# Substitutions in an antibody Fv against the Rho-binding antiterminator

The starting design was an antibody Fv modelled against the Rho-binding antiterminator of Gammaproteobacteria. All structures and binding effects here were computed, not measured.

Target sequence: MTKLISCDLHDHFEIVCMRRSQVQVTLADGNKQTGQALDIVLENGKEWLKLQTDSELLSINLLDINCLAAINNPIAAHNFVVELN

Starting design: VH: DVQLQESGPSLVKPSQTLSLTCSVTGDSSNSKYWSWIRKFPGNRLEYMGFVSKNGTAYYNPSLKSRISITRDTSKNQYYLDLNSVTTEDTATYYCANGGGDYWGQGTLVTVSA VL: DIVLTQSPATLSVTPGNSVSLSCRASQSIYFLIHWYQQKSHESPRLLIKYGTTRQSGIPSRFSGSGSGTDFTLSINSVETEDFGMYFCQQPYSNFTTFGGGTKLEIK

A model of the two together, with the target as the first chain:
């Protein structure tokens, strides 16, 4: 598959997973999901963010994410917002 | 850059449907959804809802029974229909992109008998 | 619903003085707040995104601060062009809301 996000944007997802940050992602349809970023997995030629919400573990295709916000980190410099596109 | 312009009637009678069009020109490829916002006399802003490029719409719960937001991607136009209007719906209506970076100039709609 | 309460409703200031405008959220929204300016007969203008990020073309005399529930827009050395309405907006929930606004007027 050739439909992957850019390297710069991919690094932000790797960082939040490494830190186990609480994140809010805004999906392509405008819906928002908030939870702990756990991992990026490659499956069926696509990259998936594993996101643990209060109620469930979600798998979200990175290409469906329009905005990534790292929130509520104990170190304020680790909080950020990246608008993806 | 993106330019937005609202169009539609400036006067609507009570009980009618208010219908507005937002025309978008320029490079809108970075915008994922489009919003309608209104400003009442007295300077209060109310977020009315949005529609995504995929056609999914989300509405302010206070308006949900009366509002429809739709789009025509071939024309790059976004539409607001507000049913059963009253004088309380008199406001300046704006369209904006989802990030709030680009707003139309606004159109005043007066609802009166 | 997340309610944003702005205070004061009206703020009178002599040009050259500095002011702070308050926005309080009814629940934590972390740092996820936007600030808009609206001058008479103009559309709203986005000043600050996500608490502190000043948008392109916005003078450095504007700054945002705060987190959790209490947020501040600061204007150092107010200029005559700054008079108008200021609104906060929370992009945190699926149904975004605006504060009631603060009118900044000449003293």
């Amino acid at each position: 598959m050739t439909k992957l996000i850019s390297c710069d944007l991919h690094d932000h997802f790797e960082i939040v997973c490494m830190r186990r940050s609480q994140v809010q992602v805004t999906l392509a349809d405008g819906n928002k999901q908030t939870g702990q970023a756990l991992d990026i997995v490659l499956e069926n030629g696509k990259e998936w963010l594993k996101l643990q919400t209060d109620s469930e573990l979600l798998s979200i295709n990175l290409l469906d994410i329009n905005c990534l916000a790292a929130i509520n980190n104990p170190i304020a410099a680790h909080n950020f917002v990246v608008e993806l596109n | 850059d993106v330019q937005l312009q609202e169009s539609g009637p400036s006067l609507v009678k009570p009980s009618q449907t208010l219908s507005l069009t937002c025309s978008v020109t320029g490079d809108s490829s970075n915008s994922k959804y489009w919003s309608w916002i209104r400003k009442f006399p007295g300077n209060r802003l109310e977020y009315m809802g949005f529609v995504s490029k995929n056609g999914t719409a989300y509405y302010n719960p206070s308006l949900k029974s009366r509002i429809s937001i739709t789009r025509d991607t071939s024309k790059n136009q976004y539409y607001l229909d507000l049913n059963s209007v009253t004088t309380e719906d008199t406001a300046t209506y704006y369209c904006a992109n989802g990030g709030g970076d680009y707003w139309g100039q606004g159109t005043l709609v007066t609802v009166s008998a | 619903d997340i309610v944003l309460t702005q205070s004061p409703a009206t703020l009178s200031v002599t040009p050259g003085n500095s002011v702070s405008l308050s926005c309080r959220a009814s629940q934590s929204i972390y740092f996820l707040i936007h600030w808009y300016q609206q001058k008479s007969h103009e559309s709203p203008r986005l000043l600050i995104k996500y608490g502190t990020t000043r948008q392109s073309g916005i003078p450095s005399r504007f700054s945002g601060s705060g987190s959790g529930t209490d947020f501040t827009l600061s204007i150092n050395s107010v200029e005559t062009e700054d008079f108008g309405m200021y609104f906060c907006q929370q992009p945190y929930s699926n149904f975004t809301t605006f504060g009631g606004g603060t009118k900044l007027e000449i003293k």

Binder residues carry H: (heavy chain) or L: (light chain), and target residues have no prefix. Numbering is sequential along each chain.

The Fv sat across target strands and adjoining loops. L:Y30 and L:F31 rested on I71, L:K49 and L:Y50 engaged E83, and CDR-L3 hydrogen-bonded to Q24, N31 and K32. The heavy chain met D29, G30, N66 and N85.

## H:Y58->R

H:Y58 in CDR-H2 only grazed D29 and N31. Arginine appeared beneficial to predicted binding, and this mutant became the working design. H:R58 lightly touched D29, G30 and N31, while H:T56 replaced H:S52 against D29. A positive charge near that aspartate may have helped, although no salt bridge appeared.

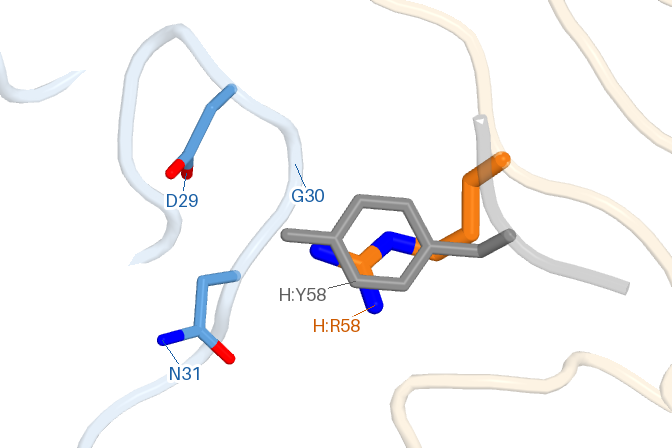
H:Y58->R near D29, G30 and N31, with the old side chain gray, the new one orange and target residues blue. In every panel, a dashed line is a polar contact in that particular model; the text counts only contacts that most of the models share.

## L:F31->W

L:F31 in CDR-L1 lay against I71, N79 and V81. Following the change to tryptophan, the complex was predicted to be far less stable, so phenylalanine stayed. No reliable pose emerged; the larger ring may have been too bulky for this patch.

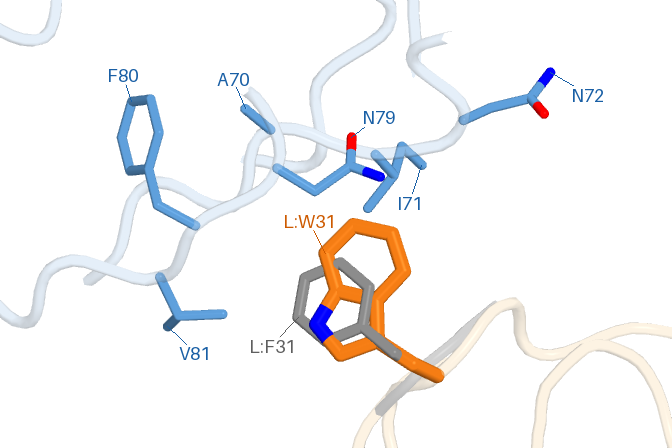
L:F31->W beside target I71, N79, F80 and V81.

## H:G99->Y

H:G99 in CDR-H3 had no consistent target contact. With tyrosine there, computed affinity increased over the working design, and the substitution was kept. The ring brushed T26, G30 and K32, perhaps filling space that glycine had left empty.

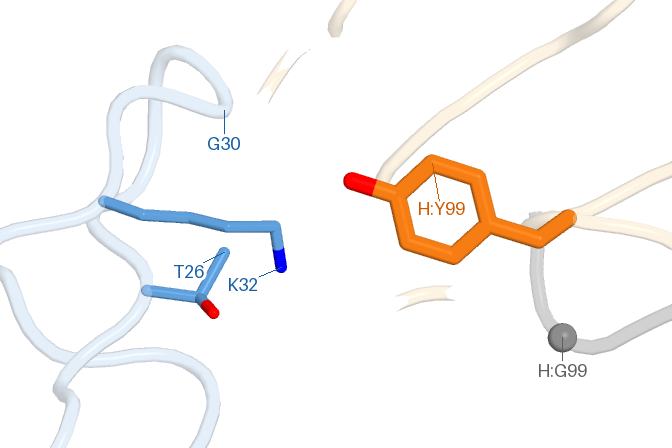
H:G99->Y near target T26, G30 and K32, with the old binder overlaid on the new pose.

## L:S93->L

L:S93 in CDR-L3 made marginal contact with K32. The change to leucine seemed to hurt predicted binding badly and was discarded. The mutant could not be placed with confidence. A bulky hydrophobic group may have disturbed this loop, where the neighbouring residues hydrogen-bonded to the target.

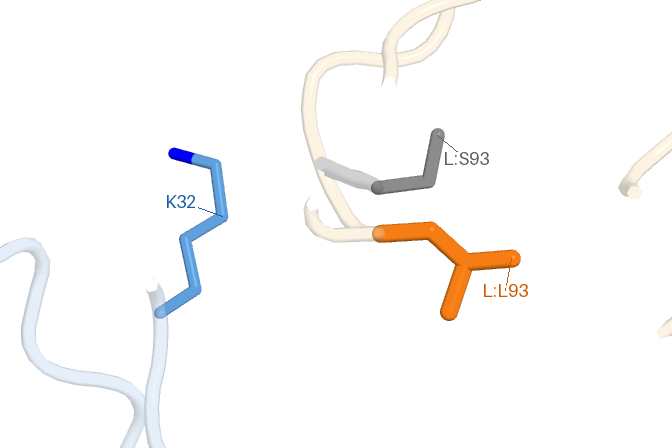
L:S93->L beside target K32.

## L:Y92->F

L:Y92 in CDR-L3 leaned on Q24 and hydrogen-bonded to it through its own backbone. With phenylalanine, modelled affinity hardly moved, and tyrosine was retained. Both contacts survived, suggesting that the hydroxyl contributed little.

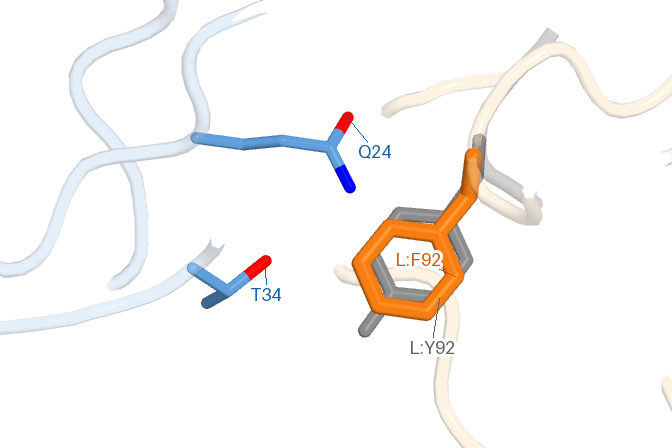
L:Y92->F beside target Q24 and T34.

## H:S52->D

H:S52 in CDR-H2 skimmed A28 and D29. Should the binder carry aspartate here, its affinity was expected to fall sharply, so serine stayed. H:D52 skimmed the same residues and L:F31 gained contact with A70, but H:T56 lost its packing against D29. Repulsion between the two aspartates was a plausible cause.

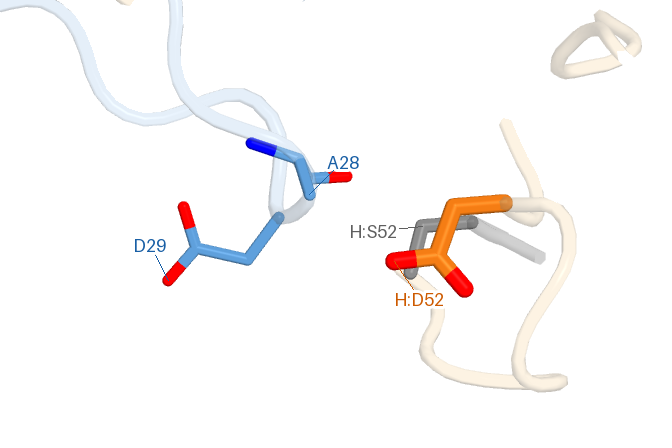
H:S52->D beside target A28 and D29.

## L:L32->D

L:L32 in CDR-L1 lightly touched Q24, I71 and V81. Aspartate appeared highly detrimental to predicted binding and was dropped. There was no dependable pose to inspect, but a charge beside the nonpolar I71 and V81 would probably be costly to bury.

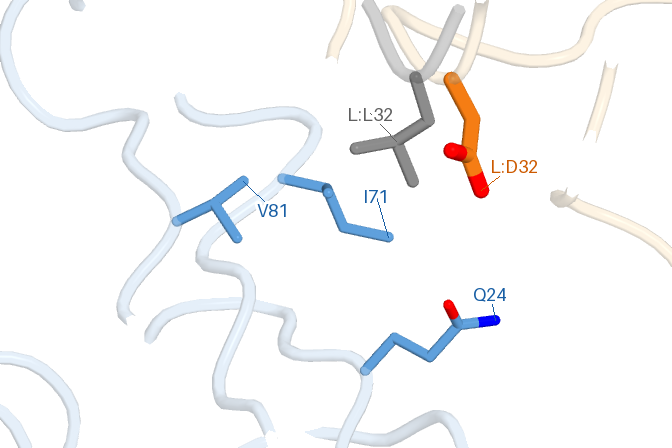
L:L32->D near target Q24, I71 and V81, with the mutant overlaid on the earlier pose.

## H:K32->Y

H:K32 in CDR-H1 rested against N66 and N85. Following the change to tyrosine, the modelled complex was more stable, and this became the working design. H:Y32 packed against A28 and N85. Its neighbour H:Y33 gained contact with N66 and a hydrogen bond to the A28 backbone, while H:Y99 bonded to the N85 backbone. The ring may have helped seat both heavy-chain loops.

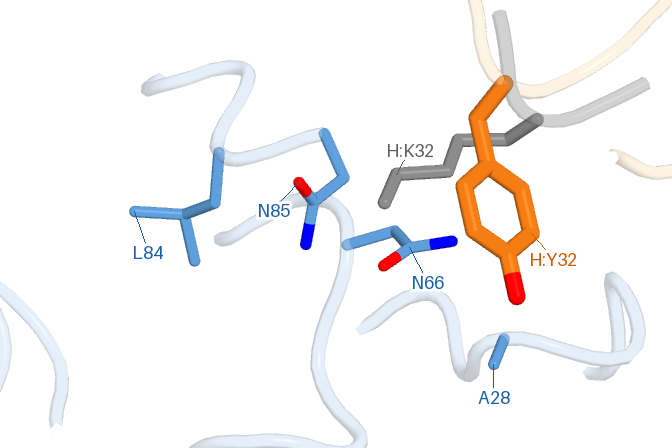
H:K32->Y among target A28, N66, L84 and N85.

## L:P91->D

The backbone of L:P91 in CDR-L3 hydrogen-bonded to K32. In the aspartate mutant, computed affinity decreased relative to the working design, so proline remained. L:D91 kept that bond and added a salt bridge to K32, and L:F31 gained contact with A70. These gains did not explain the decline; proline's rigidity may have mattered more than the charge pair.

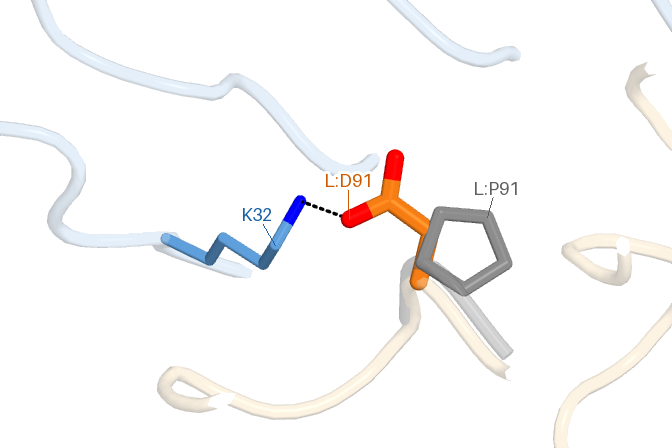
L:P91->D beside target K32.

## L:N94->I

L:N94 in CDR-L3 hydrogen-bonded to the K32 backbone. The change to isoleucine seemed to hurt severely in the prediction and was not kept. The pose was uncertain, but isoleucine has no side-chain group for that bond, whose loss was a likely cause.

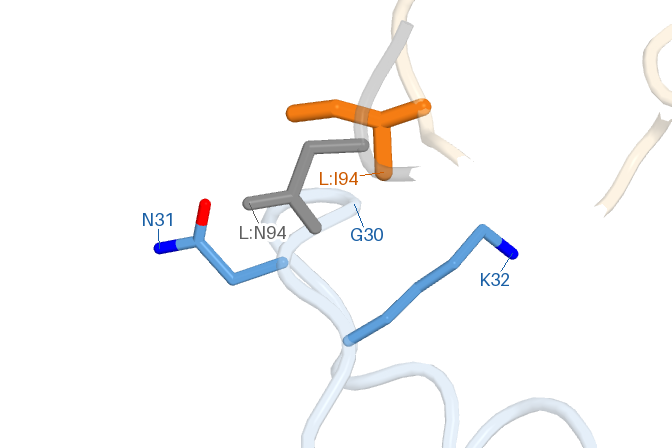
L:N94->I near target G30, N31 and K32, with the mutant overlaid on the earlier pose.

## H:Y32->H

H:Y32 lay against A28 and N85. With histidine, predicted affinity moved downward, and tyrosine stayed. H:H32 contacted N66 and N85, as lysine had, and H:F50 met G30. However, H:Y33, H:R58 and H:Y99 lost their hydrogen bonds to the backbones of A28, D29 and N85, respectively. The smaller, more polar ring apparently could not support the same seating.

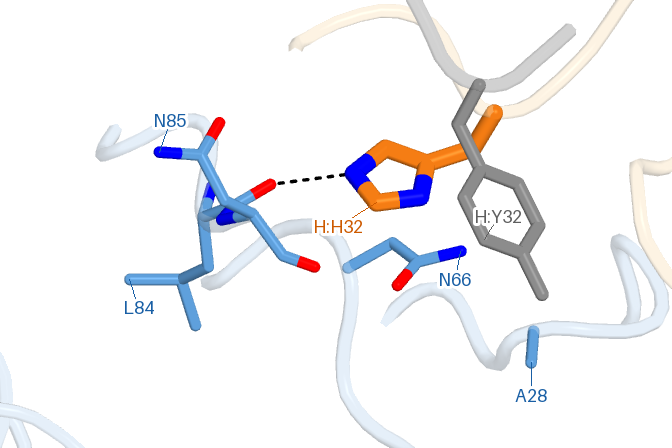
H:Y32->H among target A28, N66, L84 and N85.

## L:F31->I

L:F31 now packed against I71, N79, F80 and V81. Should the binder carry isoleucine instead, its affinity was expected to hold about steady, and the working design was unchanged. L:I31 touched the patch only loosely, but L:L32 settled against I71 and H:R58 formed a salt bridge with D29, possibly compensating. A smaller hydrophobic group seemed easier to accommodate than tryptophan.

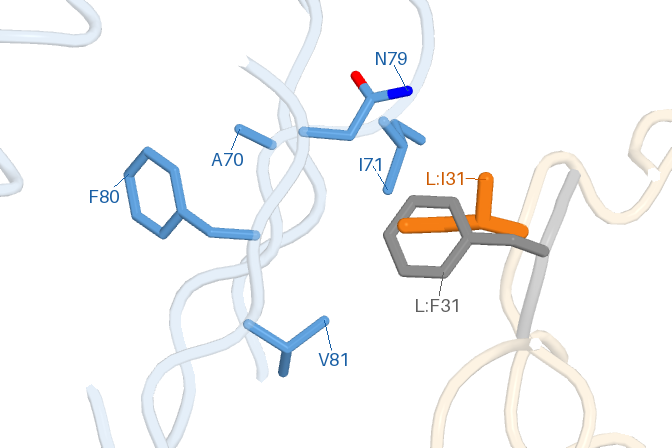
L:F31->I beside target A70, I71, N79, F80 and V81.

## L:L32->H

L:L32 still sat at the edge of contact with Q24, I71 and V81. Histidine appeared strongly detrimental to computed binding, so leucine was retained. As with aspartate, no trustworthy pose resulted. Together, these mutants suggested that the position needed a nonpolar side chain despite its slight contacts.

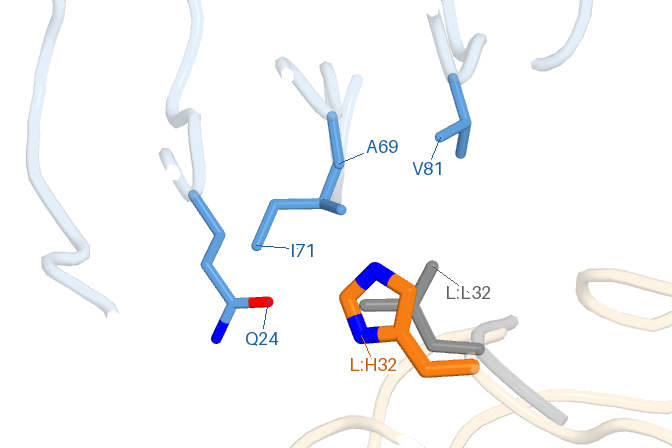
L:L32->H near target Q24, A69, I71 and V81, with the mutant overlaid on the earlier pose.

## H:Y99->F

H:Y99 hydrogen-bonded to the backbones of N66 and N85 and lay against E83 and N85. Following the change to phenylalanine, the predicted complex was less stable, and tyrosine stayed. H:F99 packed against C67 and E83 without either bond. H:Y33 also lost its bond to A28, although H:Y32 reached N66 and H:F50 reached G30. The hydroxyl probably anchored the ring.

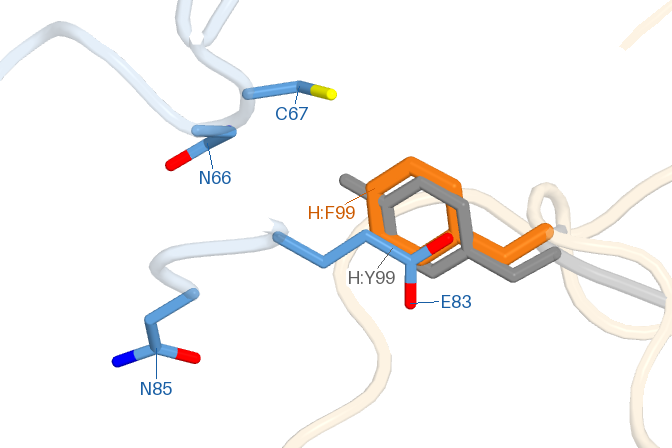
H:Y99->F among target N66, C67, E83 and N85.

## H:Y32->R

H:Y32 still spanned A28 and N85. In the arginine mutant, modelled affinity decreased relative to the working design, which was retained. H:R32 contacted N66 and N85 and bonded to the N85 backbone, while H:F50 met G30 and H:S52 met D29. But H:Y33 lost its hold on N66 and its bond to A28. Like lysine and histidine, arginine seemed to support this neighbour less well than tyrosine did.

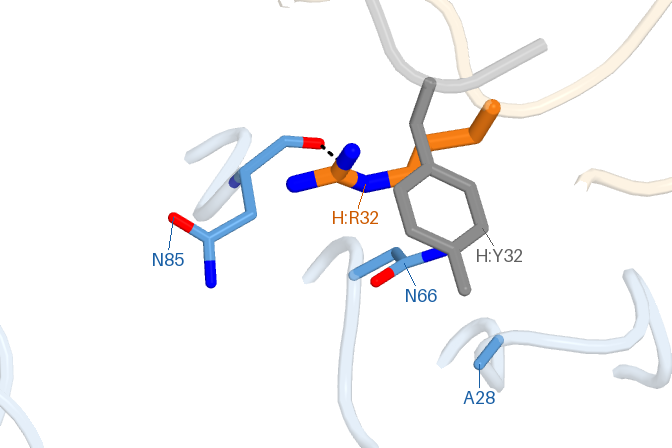
H:Y32->R beside target A28, N66 and N85.

## L:Y92->I

L:Y92 held Q24 through packing and a backbone hydrogen bond. The change to isoleucine seemed to hurt predicted binding greatly and was discarded. The bond persisted, but the packing disappeared. Elsewhere, H:Y33 lost its bond to A28, while H:Y32 met N66 and H:F50 met G30. Since phenylalanine had been tolerated, a flat aromatic face against Q24 was probably what mattered.

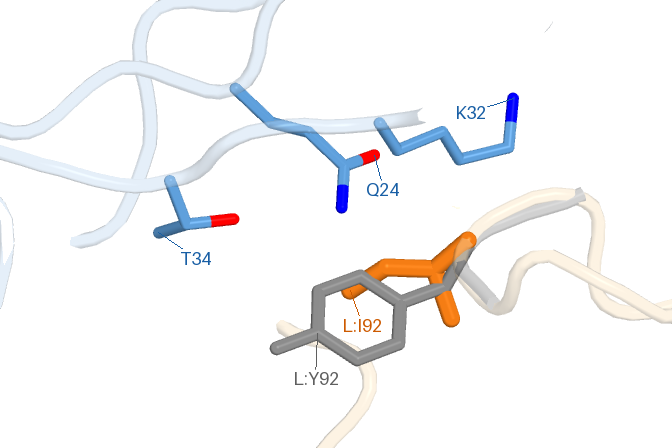
L:Y92->I beside target Q24, K32 and T34.

## H:Y58->R + H:G99->Y + H:K32->Y

The best design combined these substitutions and was predicted to bind far better than the start, with moderate confidence in its modelled interface.

Final design: VH: DVQLQESGPSLVKPSQTLSLTCSVTGDSSNSYYWSWIRKFPGNRLEYMGFVSKNGTARYNPSLKSRISITRDTSKNQYYLDLNSVTTEDTATYYCANGYGDYWGQGTLVTVSA VL: DIVLTQSPATLSVTPGNSVSLSCRASQSIYFLIHWYQQKSHESPRLLIKYGTTRQSGIPSRFSGSGSGTDFTLSINSVETEDFGMYFCQQPYSNFTTFGGGTKLEIK

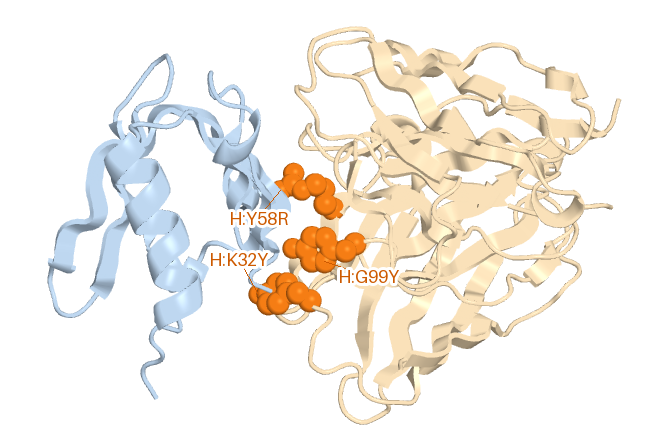
The final complex, with the target pale blue, the binder pale orange and the substituted side chains as orange spheres.

## What this target wants from a binder

On the heavy chain, the predictions favored tyrosine at H:32 against A28 and N85, apparently supporting H:Y33, and tyrosine at H:99 for hydrogen bonds to the target backbone. Near D29, they favored arginine at H:58 and penalized aspartate at H:52.

On the light chain, they favored a moderately sized hydrophobic residue at L:31, leucine at L:32 and an aromatic ring at L:92, with L:P91, L:S93 and L:N94 preserved. L:Y30 against I71, and L:K49 and L:Y50 against E83, also carried the interface but were never varied.

The changes to avoid were extra bulk at L:31 or L:93, polar groups at L:32, and loss of the hydrogen-bonding groups at H:99 or L:94. A new salt bridge or hydrogen bond did not by itself ensure better predicted binding.